The target is sporulation initiation phosphotransferase F from Alphaproteobacteria. Its binding site runs along a helix with both greasy and charged side chains, and takes in neighbouring loops and the start of another helix.

Target sequence: MKAGAHLLLVEDEPVAAKMLSRILSLEGFRVSTAPDGVAALEQLADESPDALITDLKMPRGGGGDLVRDARALHADLPIVVITGYFTSDVERELKELGVATILLKPVALSDLIDAIKNALPPAGD

The starting design is a 77-residue minibinder: SKEVEELKKLLENKDMKELGKLFKKYIKEGDEGKEIIFEFLRQLPDEDLEEIFESLDDPEIMVIFFQIYYNVRKERR

The predicted pose of the binder on its target:
């Protein structure tokens, strides 16, 4: 594994962002956070993380639009989506955009960590 | 519950060592013990939850916090 694969976590709730960042850091990841899709895209324009983790239900422009725009910026970026519910149209769009995993709530934490690890390339060293 | 009130008193006193010991005891009791922890945590303000989470990094506690934020509290917001 790259020393501290870099994750961009898009989470609009600050306490949730801090908690999940802590959990992922304990798993060995380096975590950057963004509170919404606009902030996330600004970071993605500057550099590519090793994976993007986002929730579709964000009130200030999130989810599906973020995934589309992130894919436009980074053709091969692994994207993990966490969501409560979505329509078949949204599911189809996410699959067409090559989302690595869609996790439906309720989500086991182990399943989230596994999805992230499976989306990342194998350790190079 | 009586167990939840004991946990609240330990938090008020910032006795994080004893709080952690009770969490470990309740986790060993299985689902019933985990429900006590969940009941205690879900009623706390975010500042207290953050403090507890930073002082306790037990995998079972992480599951409970994830449940609160991604599977319960965040859905209700």
């Amino acid at each position: 594994m790259k020393a501290g694969a870099h994750l961009l976590l898009v989470e609009d709730e600050p306490v949730a962002a801090k908690m999940l960042s802590r959990i992922l850091s304990l798993e060995g990841f380096r975590v950057s956070t963004a509170p919404d899709g606009v902030a996330a895209l600004e970071q993605l324009a500057d550099e590519s993380p090793d994976a993007l983790i986002t929730d579709l239900k964000m009130p200030r422009g999130g989810g599906g639009d973020l995934v589309r725009d992130a894919r436009a910026l980074h053709a091969d970026l692994p994207i993990v989506v966490i969501t409560g519910y979505f329509t078949s149209d949204v599911e189809r769009e996410l699959k067409e955009l090559g989302v690595a995993t869609i996790l439906l709530k309720p989500v086991a934490l182990s399943d989230l960590i596994d999805a992230i690890k499976n989306a990342l390339p194998p350790a190079g060293d | 519950s009586k167990e939840v009130e004991e946990l609240k008193k330990l938090l008020e006193n910032k006795d994080m060592k004893e709080l952690g010991k009770l969490f470990k005891k309740y986790i060993k009791e299985g689902d019933e013990g985990k429900e006590i922890i969940f009941e205690f945590l879900r009623q706390l303000p975010d500042e207290d939850l953050e403090e507890i989470f930073e002082s306790l990094d037990d995998p079972e506690i992480m599951v409970i916090f994830f449940q609160i934020y991604y599977n319960v509290r965040k859905e209700r917001r």

Every structure and binding effect described here is a computational prediction, not a measurement. Each step modifies the reference, meaning the best design so far. Residues belong to the binder unless marked as the target's.

## Step 1: positions 62 and 66

The p.Met62His, p.Phe66Val variant is predicted to bind about as well as the reference, which stays. His62 keeps target Ile23 but loses Leu26, while the smaller Val66 keeps target Leu109 but loses Val107 and Leu112. This design appears to tolerate thinner hydrophobic packing here.

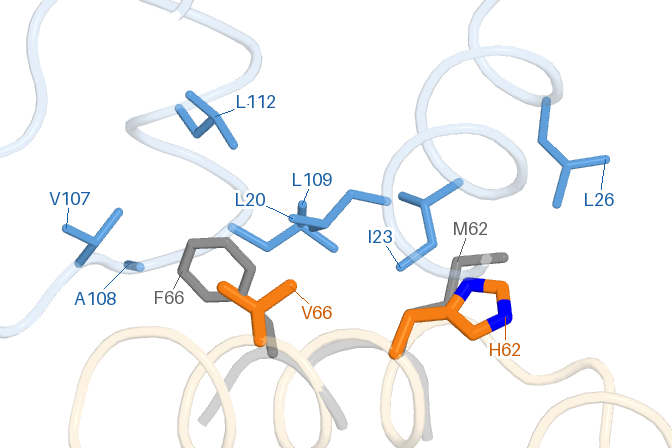
Replacements p.Met62His and p.Phe66Val near target Ile23, Leu26 and Leu109, with old side chains gray, new ones orange and target residues blue. Each close-up shows one of several predicted models, with close polar atoms joined by dashes; the text goes by what most predictions agree on, which may be fewer bonds.

## Step 2: positions 63 and 68

With p.Val63Thr and p.Ile68Phe, the modelled interaction is essentially unaffected, and neither is kept. Thr63 rests against target Leu109, which the similarly sized valine only grazed. Position 68 has no stable target contact either way.

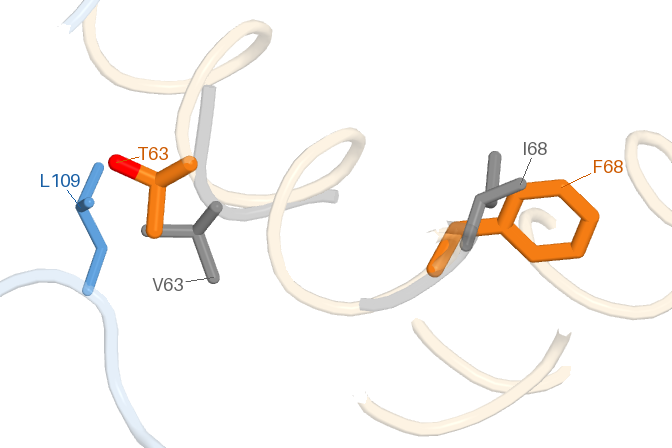
Replacements p.Val63Thr and p.Ile68Phe, with target Leu109.

## Step 3: positions 53 and 71

Engineered into the reference, p.Phe53Tyr and p.Asn71Leu greatly loosen predicted binding, leaving no reliable pose. Phe53 had covered target Met19, Arg22 and Ile23, where an added hydroxyl may fit poorly. Leucine also cannot reproduce Asn71's side-chain hydrogen bonding to the backbone of target Val107. Either could be responsible.

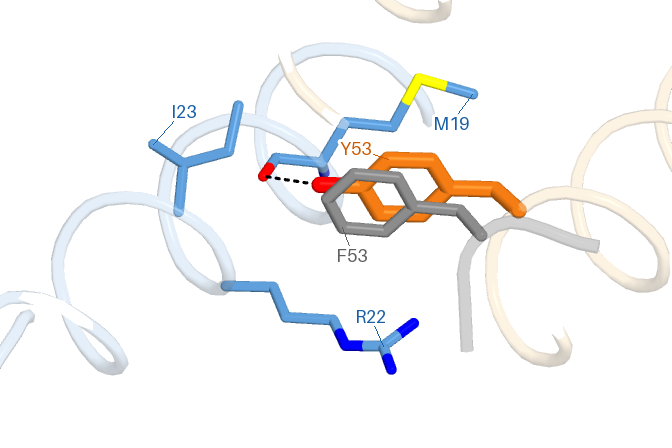
Replacement p.Phe53Tyr, with target Met19, Arg22 and Ile23.

## Step 4: positions 46, 66 and 71

The variant with p.Asp46Pro, p.Phe66Gln and p.Asn71Asp behaves as a severely compromised binder in the model. No dependable pose emerges, so explanations are tentative. Proline may disturb the helix near target Val15, glutamine replaces a ring that lay against target Leu109, and aspartate lacks asparagine's hydrogen-bond donor.

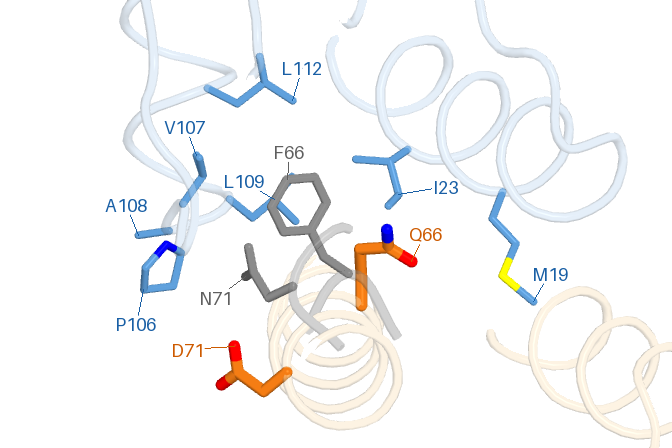
Replacements p.Phe66Gln and p.Asn71Asp laid onto the earlier pose, near target Pro106, Val107 and Leu109.

## Step 5: positions 71 and 75

The p.Asn71Asp, p.Glu75Pro variant is a worse predicted binder than the reference, again with an uncertain pose. Asn71's bond to target Val107 may be missed. Glu75 only brushed target Lys105, but proline could disrupt the end of the binder's helix.

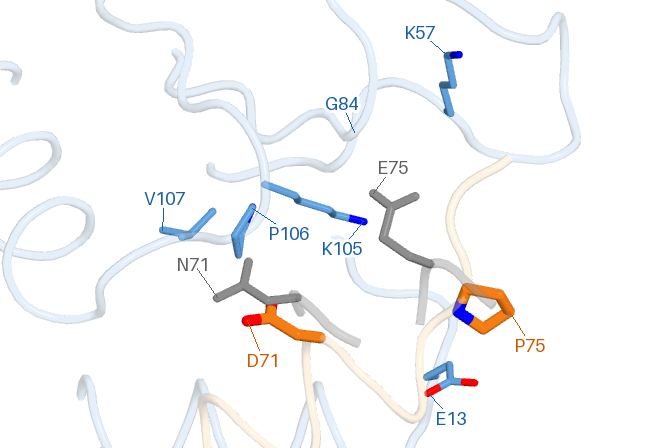
Replacements p.Asn71Asp and p.Glu75Pro, with target Lys105, Pro106 and Val107.

## Step 6: positions 59, 70 and 74

With p.Pro59Tyr, p.Tyr70Gln and p.Lys74Leu, the computed interaction benefits greatly, and this becomes the reference. Where proline had no lasting contact, Tyr59 lies against target Ile23, Leu26 and Glu27, hydrogen-bonding to the last.

Gln70 gives up tyrosine's contacts with target Glu11, Leu20 and Lys105. Instead it takes over Asn71's role, touching target Pro106 and bonding to the Val107 backbone. Leu74 trades salt bridges to target Glu11, Asp12 and Asp55 for packing on Pro106. The new arrangement probably suits this nonpolar stretch of loop, though no single replacement can claim the gain.

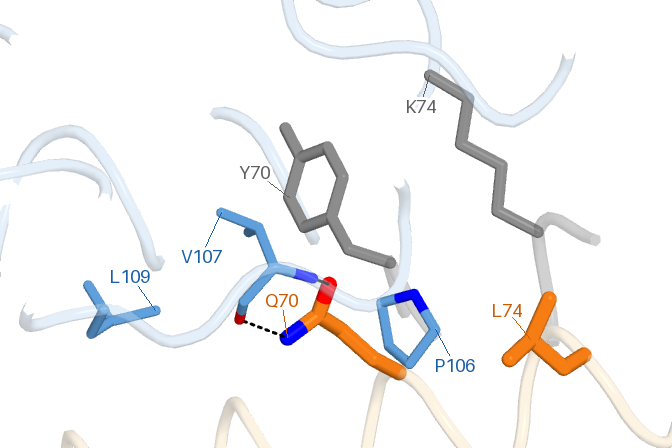
Replacements p.Tyr70Gln and p.Lys74Leu by target Pro106 and Val107, with the old binder laid onto the new pose.

## Step 7: positions 31 and 70

Introducing p.Asp31Asn and p.Gln70Tyr loosens predicted binding. Position 31 is off the interface, making tyrosine the likelier cause. It loses glutamine's backbone bond and only skims target Ile82, Lys105 and Val107. Phe66 also leaves target Leu109, while Arg73 gains a salt bridge to target Glu11 but approaches the like-charged Lys105.

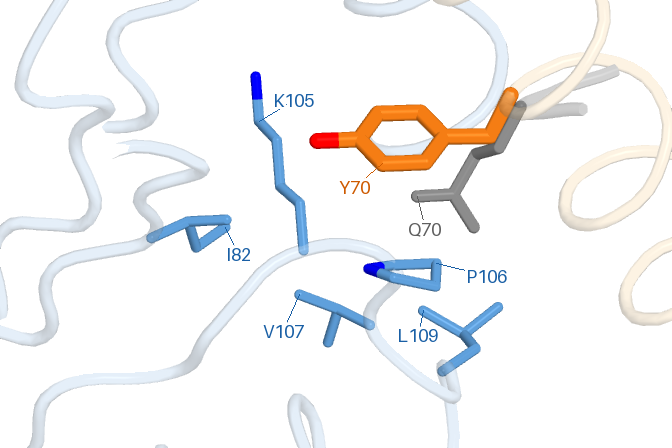
Replacement p.Gln70Tyr, with target Ile82, Lys105 and Val107.

## Step 8: positions 70 and 71

The p.Gln70Tyr, p.Asn71Leu variant behaves as a compromised binder in the model. Tyr70 leans on target Lys105 without the Val107 bond, and Leu71 finds no steady partner. Phe66 and Leu74 lose target Leu109 and Pro106, respectively. Together with the previous step, this suggests glutamine helps seat the helix.

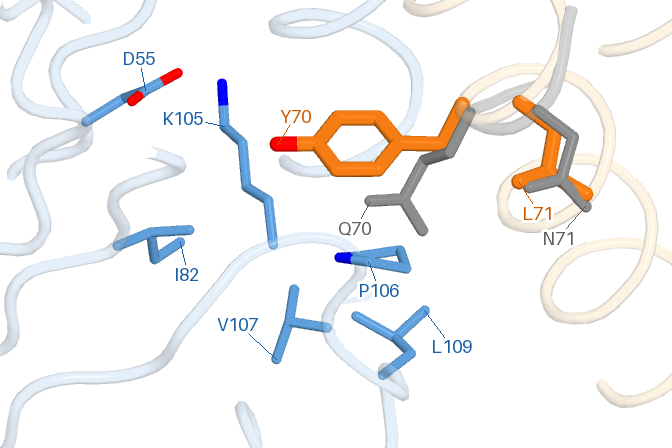
Replacements p.Gln70Tyr and p.Asn71Leu, with target Lys105, Pro106 and Val107.

## Step 9: positions 46 and 53

The p.Asp46Arg, p.Phe53Leu variant is predicted to bind far worse than the reference. Arg46 removes a like-charge pairing with target Glu13 and touches Pro14 and Val15. Leu53, however, shifts toward target Lys18, keeping Met19 but no longer packing on Arg22 or Ile23. Leucine may be too small to span the patch.

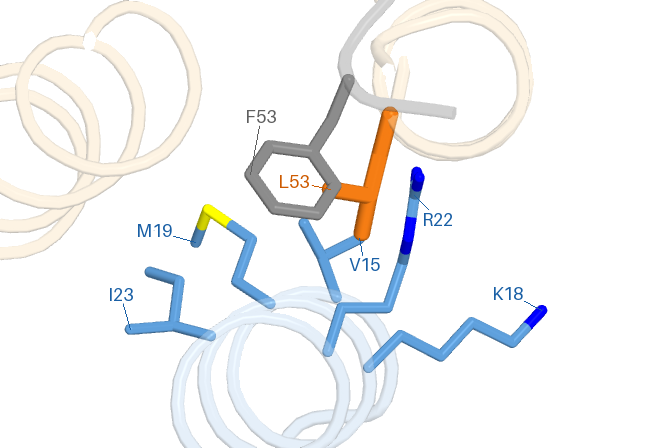
Replacement p.Phe53Leu, with target Lys18, Met19, Arg22 and Ile23.

## Step 10: positions 53 and 54

With p.Phe53Leu and p.Glu54Gln, the modelled interaction suffers badly. Leucine again falls short of target Ile23, and neutral Gln54 gives up a salt bridge to target Lys18. Both positions also lose backbone hydrogen bonds with target Arg22.

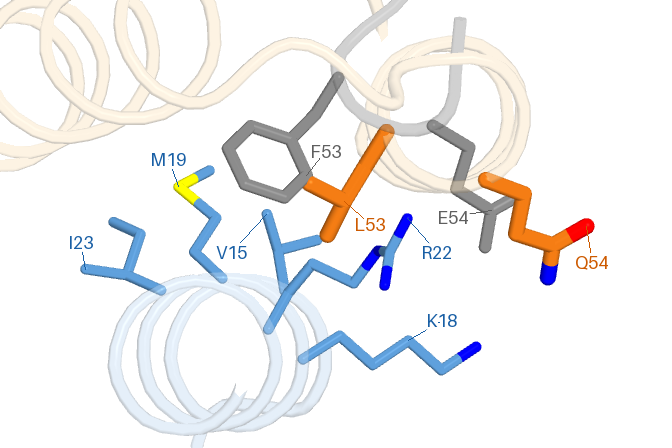
Replacements p.Phe53Leu and p.Glu54Gln, with target Lys18, Met19 and Arg22.

## Step 11: positions 71 and 73

Engineered into the reference, p.Asn71Leu and p.Arg73Leu tighten predicted binding, and both carry forward. Leu71 grazes target Pro106, as asparagine did. Leu73 surrenders a salt bridge to target Glu13, while Tyr69 gains a hydrogen bond to the target's Ala16 backbone. These contacts hardly explain the gain, although leucine's preference for helices might contribute.

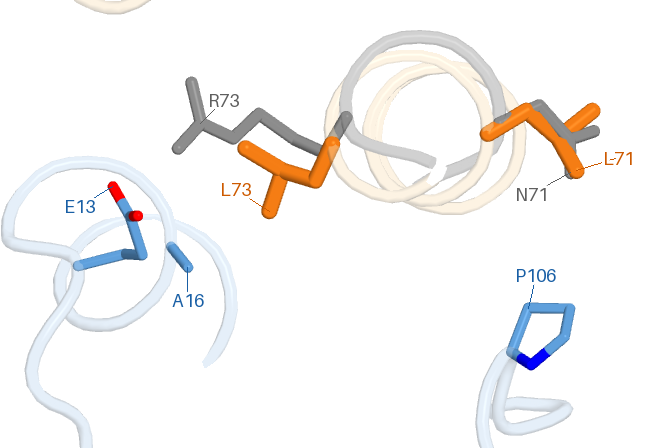
Replacements p.Asn71Leu and p.Arg73Leu, with target Glu13, Ala16 and Pro106.

## Step 12: positions 53, 73 and 74

The variant with p.Phe53Asn, p.Leu73Ser and p.Leu74Tyr behaves as a much weaker binder in the model. Asn53 keeps target Met19 and forms a backbone bond with Arg22, but abandons Ile23. Tyr74 loses target Pro106. New hydrogen bonds from Ser73 and Tyr69 to target Glu13 apparently cannot offset the lost packing.

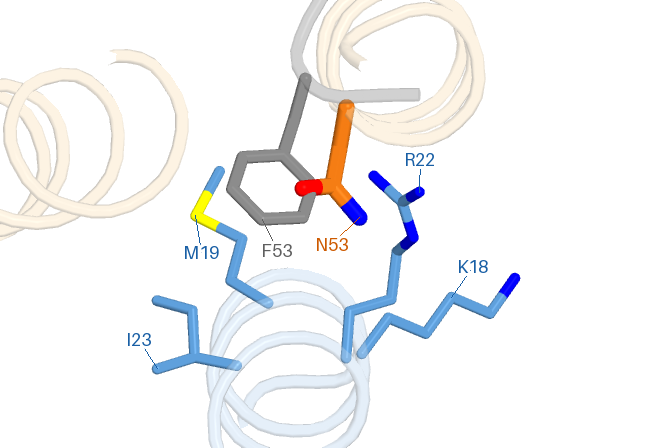
Replacement p.Phe53Asn, with target Met19, Arg22 and Ile23.

## Step 13: positions 59 and 66

The p.Tyr59Pro, p.Phe66Tyr variant is a worse predicted binder than the reference. Proline retains only target Leu26, losing Ile23 and the Glu27 hydrogen bond. Tyr66 still meets target Met19, Leu20 and Ile23 but loses Leu109, perhaps because its hydroxyl is awkward among greasy side chains.

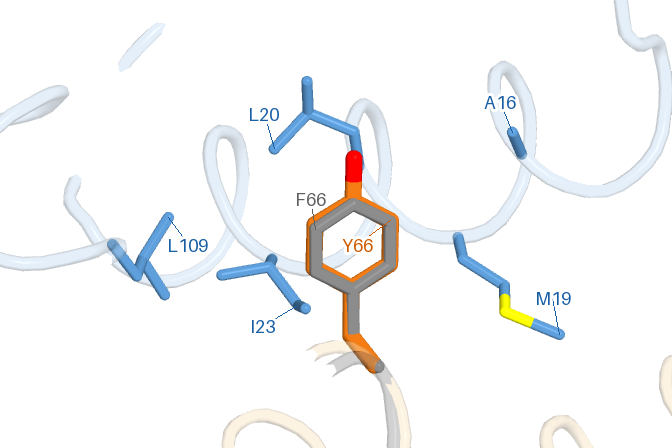
Replacement p.Phe66Tyr, with target Met19, Leu20, Ile23 and Leu109.

## Step 14: positions 49 and 67

With p.Leu49Val and p.Gln67Glu, the computed interaction benefits, giving a new reference. Val49, like leucine, only brushes the target's helix. Glu67 turns a glancing contact into a hydrogen bond with the target's Leu109 backbone, plausibly because a carboxylate suits an exposed amide at the start of a helix. Val63, Phe66 and Gln70 add packing on target Ile23, Ala16 and Val107, respectively, though Tyr69 loses its backbone bond.

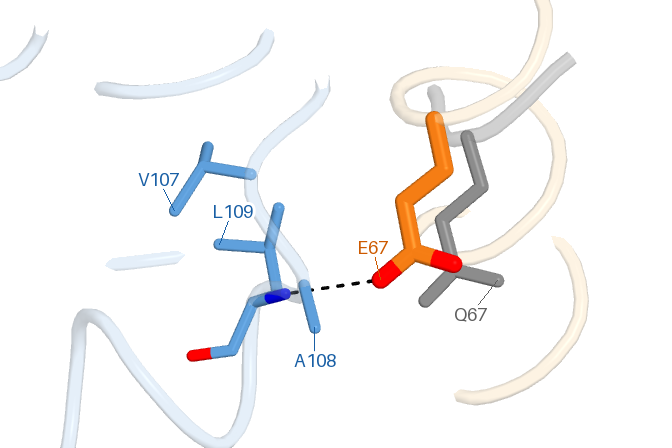
Replacement p.Gln67Glu, with target Val107, Ala108 and Leu109.

## Step 15: positions 50 and 53

Introducing p.Glu50Arg and p.Phe53Lys sharply loosens predicted binding, and no trustworthy pose remains. Glu50 had formed a salt bridge with target Lys18, and Phe53 had rested on target Met19, Arg22 and Ile23. Two new positive charges probably repel this already basic stretch.

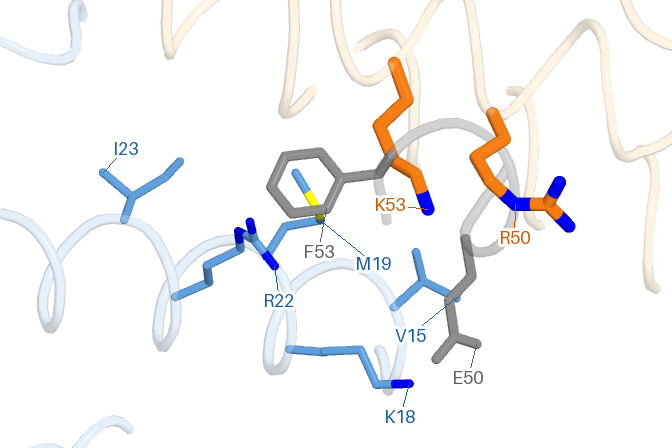
Replacements p.Glu50Arg and p.Phe53Lys, with target Lys18, Met19 and Arg22.

## Step 16: positions 25 and 61

The p.Lys25Glu, p.Ile61Val variant behaves as roughly equivalent to the reference in the model and is not kept. Neither position holds a target contact before or after, which may be why even a charge reversal matters little.

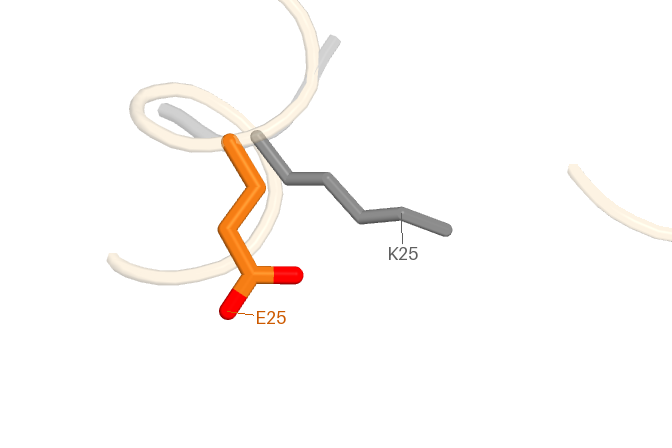
Replacement p.Lys25Glu, with no target residue close enough to draw.

## Step 17: positions 49, 53 and 74

The variant with p.Val49Thr, p.Phe53Gln and p.Leu74Phe is predicted to bind worse than the reference. Thr49 remains peripheral. Gln53 keeps target Met19 and gains a backbone bond with Arg22, but loses Ile23, while Phe74 loses leucine's hold on target Lys105 and Pro106. Reduced packing at both sites is a likely cause.

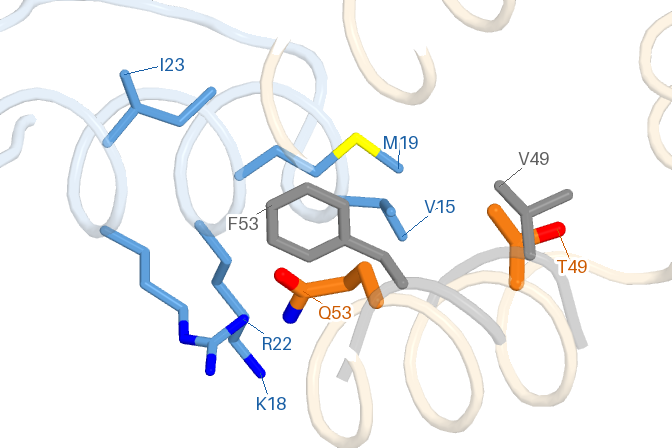
Replacements p.Phe53Gln and p.Val49Thr, with target Val15, Met19 and Ile23.

## What the predictions favor

The best design comes from step 14 and carries p.Leu49Val, p.Pro59Tyr, p.Gln67Glu, p.Tyr70Gln, p.Asn71Leu, p.Arg73Leu and p.Lys74Leu. It is predicted to bind far better than the start, with a confidently modelled interface.

Final sequence: SKEVEELKKLLENKDMKELGKLFKKYIKEGDEGKEIIFEFLRQLPDEDVEEIFESLDDYEIMVIFFEIYQLVLLERR

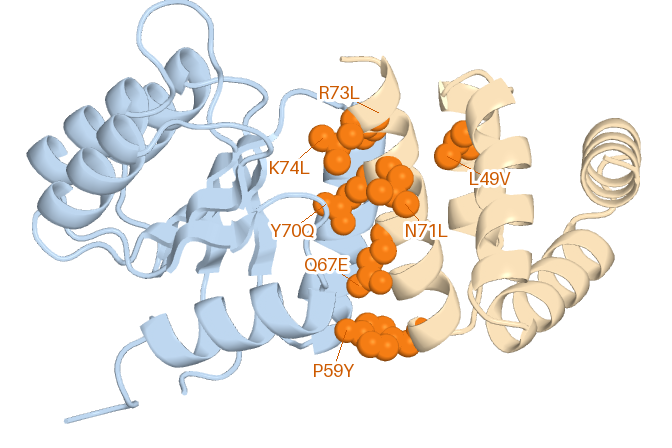
The whole final complex, with the target pale blue, the binder pale orange and side chains that differ from the start as orange spheres.

The predictions favor broad hydrophobic cover of the target's helix. Phe53 spans target Met19, Arg22 and Ile23, and every variant replacing it fares worse, although it never changes alone. Phe66 bridges to target Leu109, although a variant of the starting design tolerates valine there. Phe65 and Tyr69 add packing on target Met19, and Tyr59 extends the cover to target Leu26 while bonding to Glu27.

Around the target's Pro106 loop, the models favor polar side chains that reach the backbone, with Gln70 bonding to target Val107 and Glu67 to target Leu109. Leucines at 71, 73 and 74 accompany them, and acidic Glu50 complements target Lys18.

The predictions argue against smaller or more polar residues at 53, tyrosine at 70 in this arrangement, aromatic rings at 74, and positive charges facing target Lys18 and Arg22. Most of these lessons come from combined replacements, so the contribution of each remains an inference.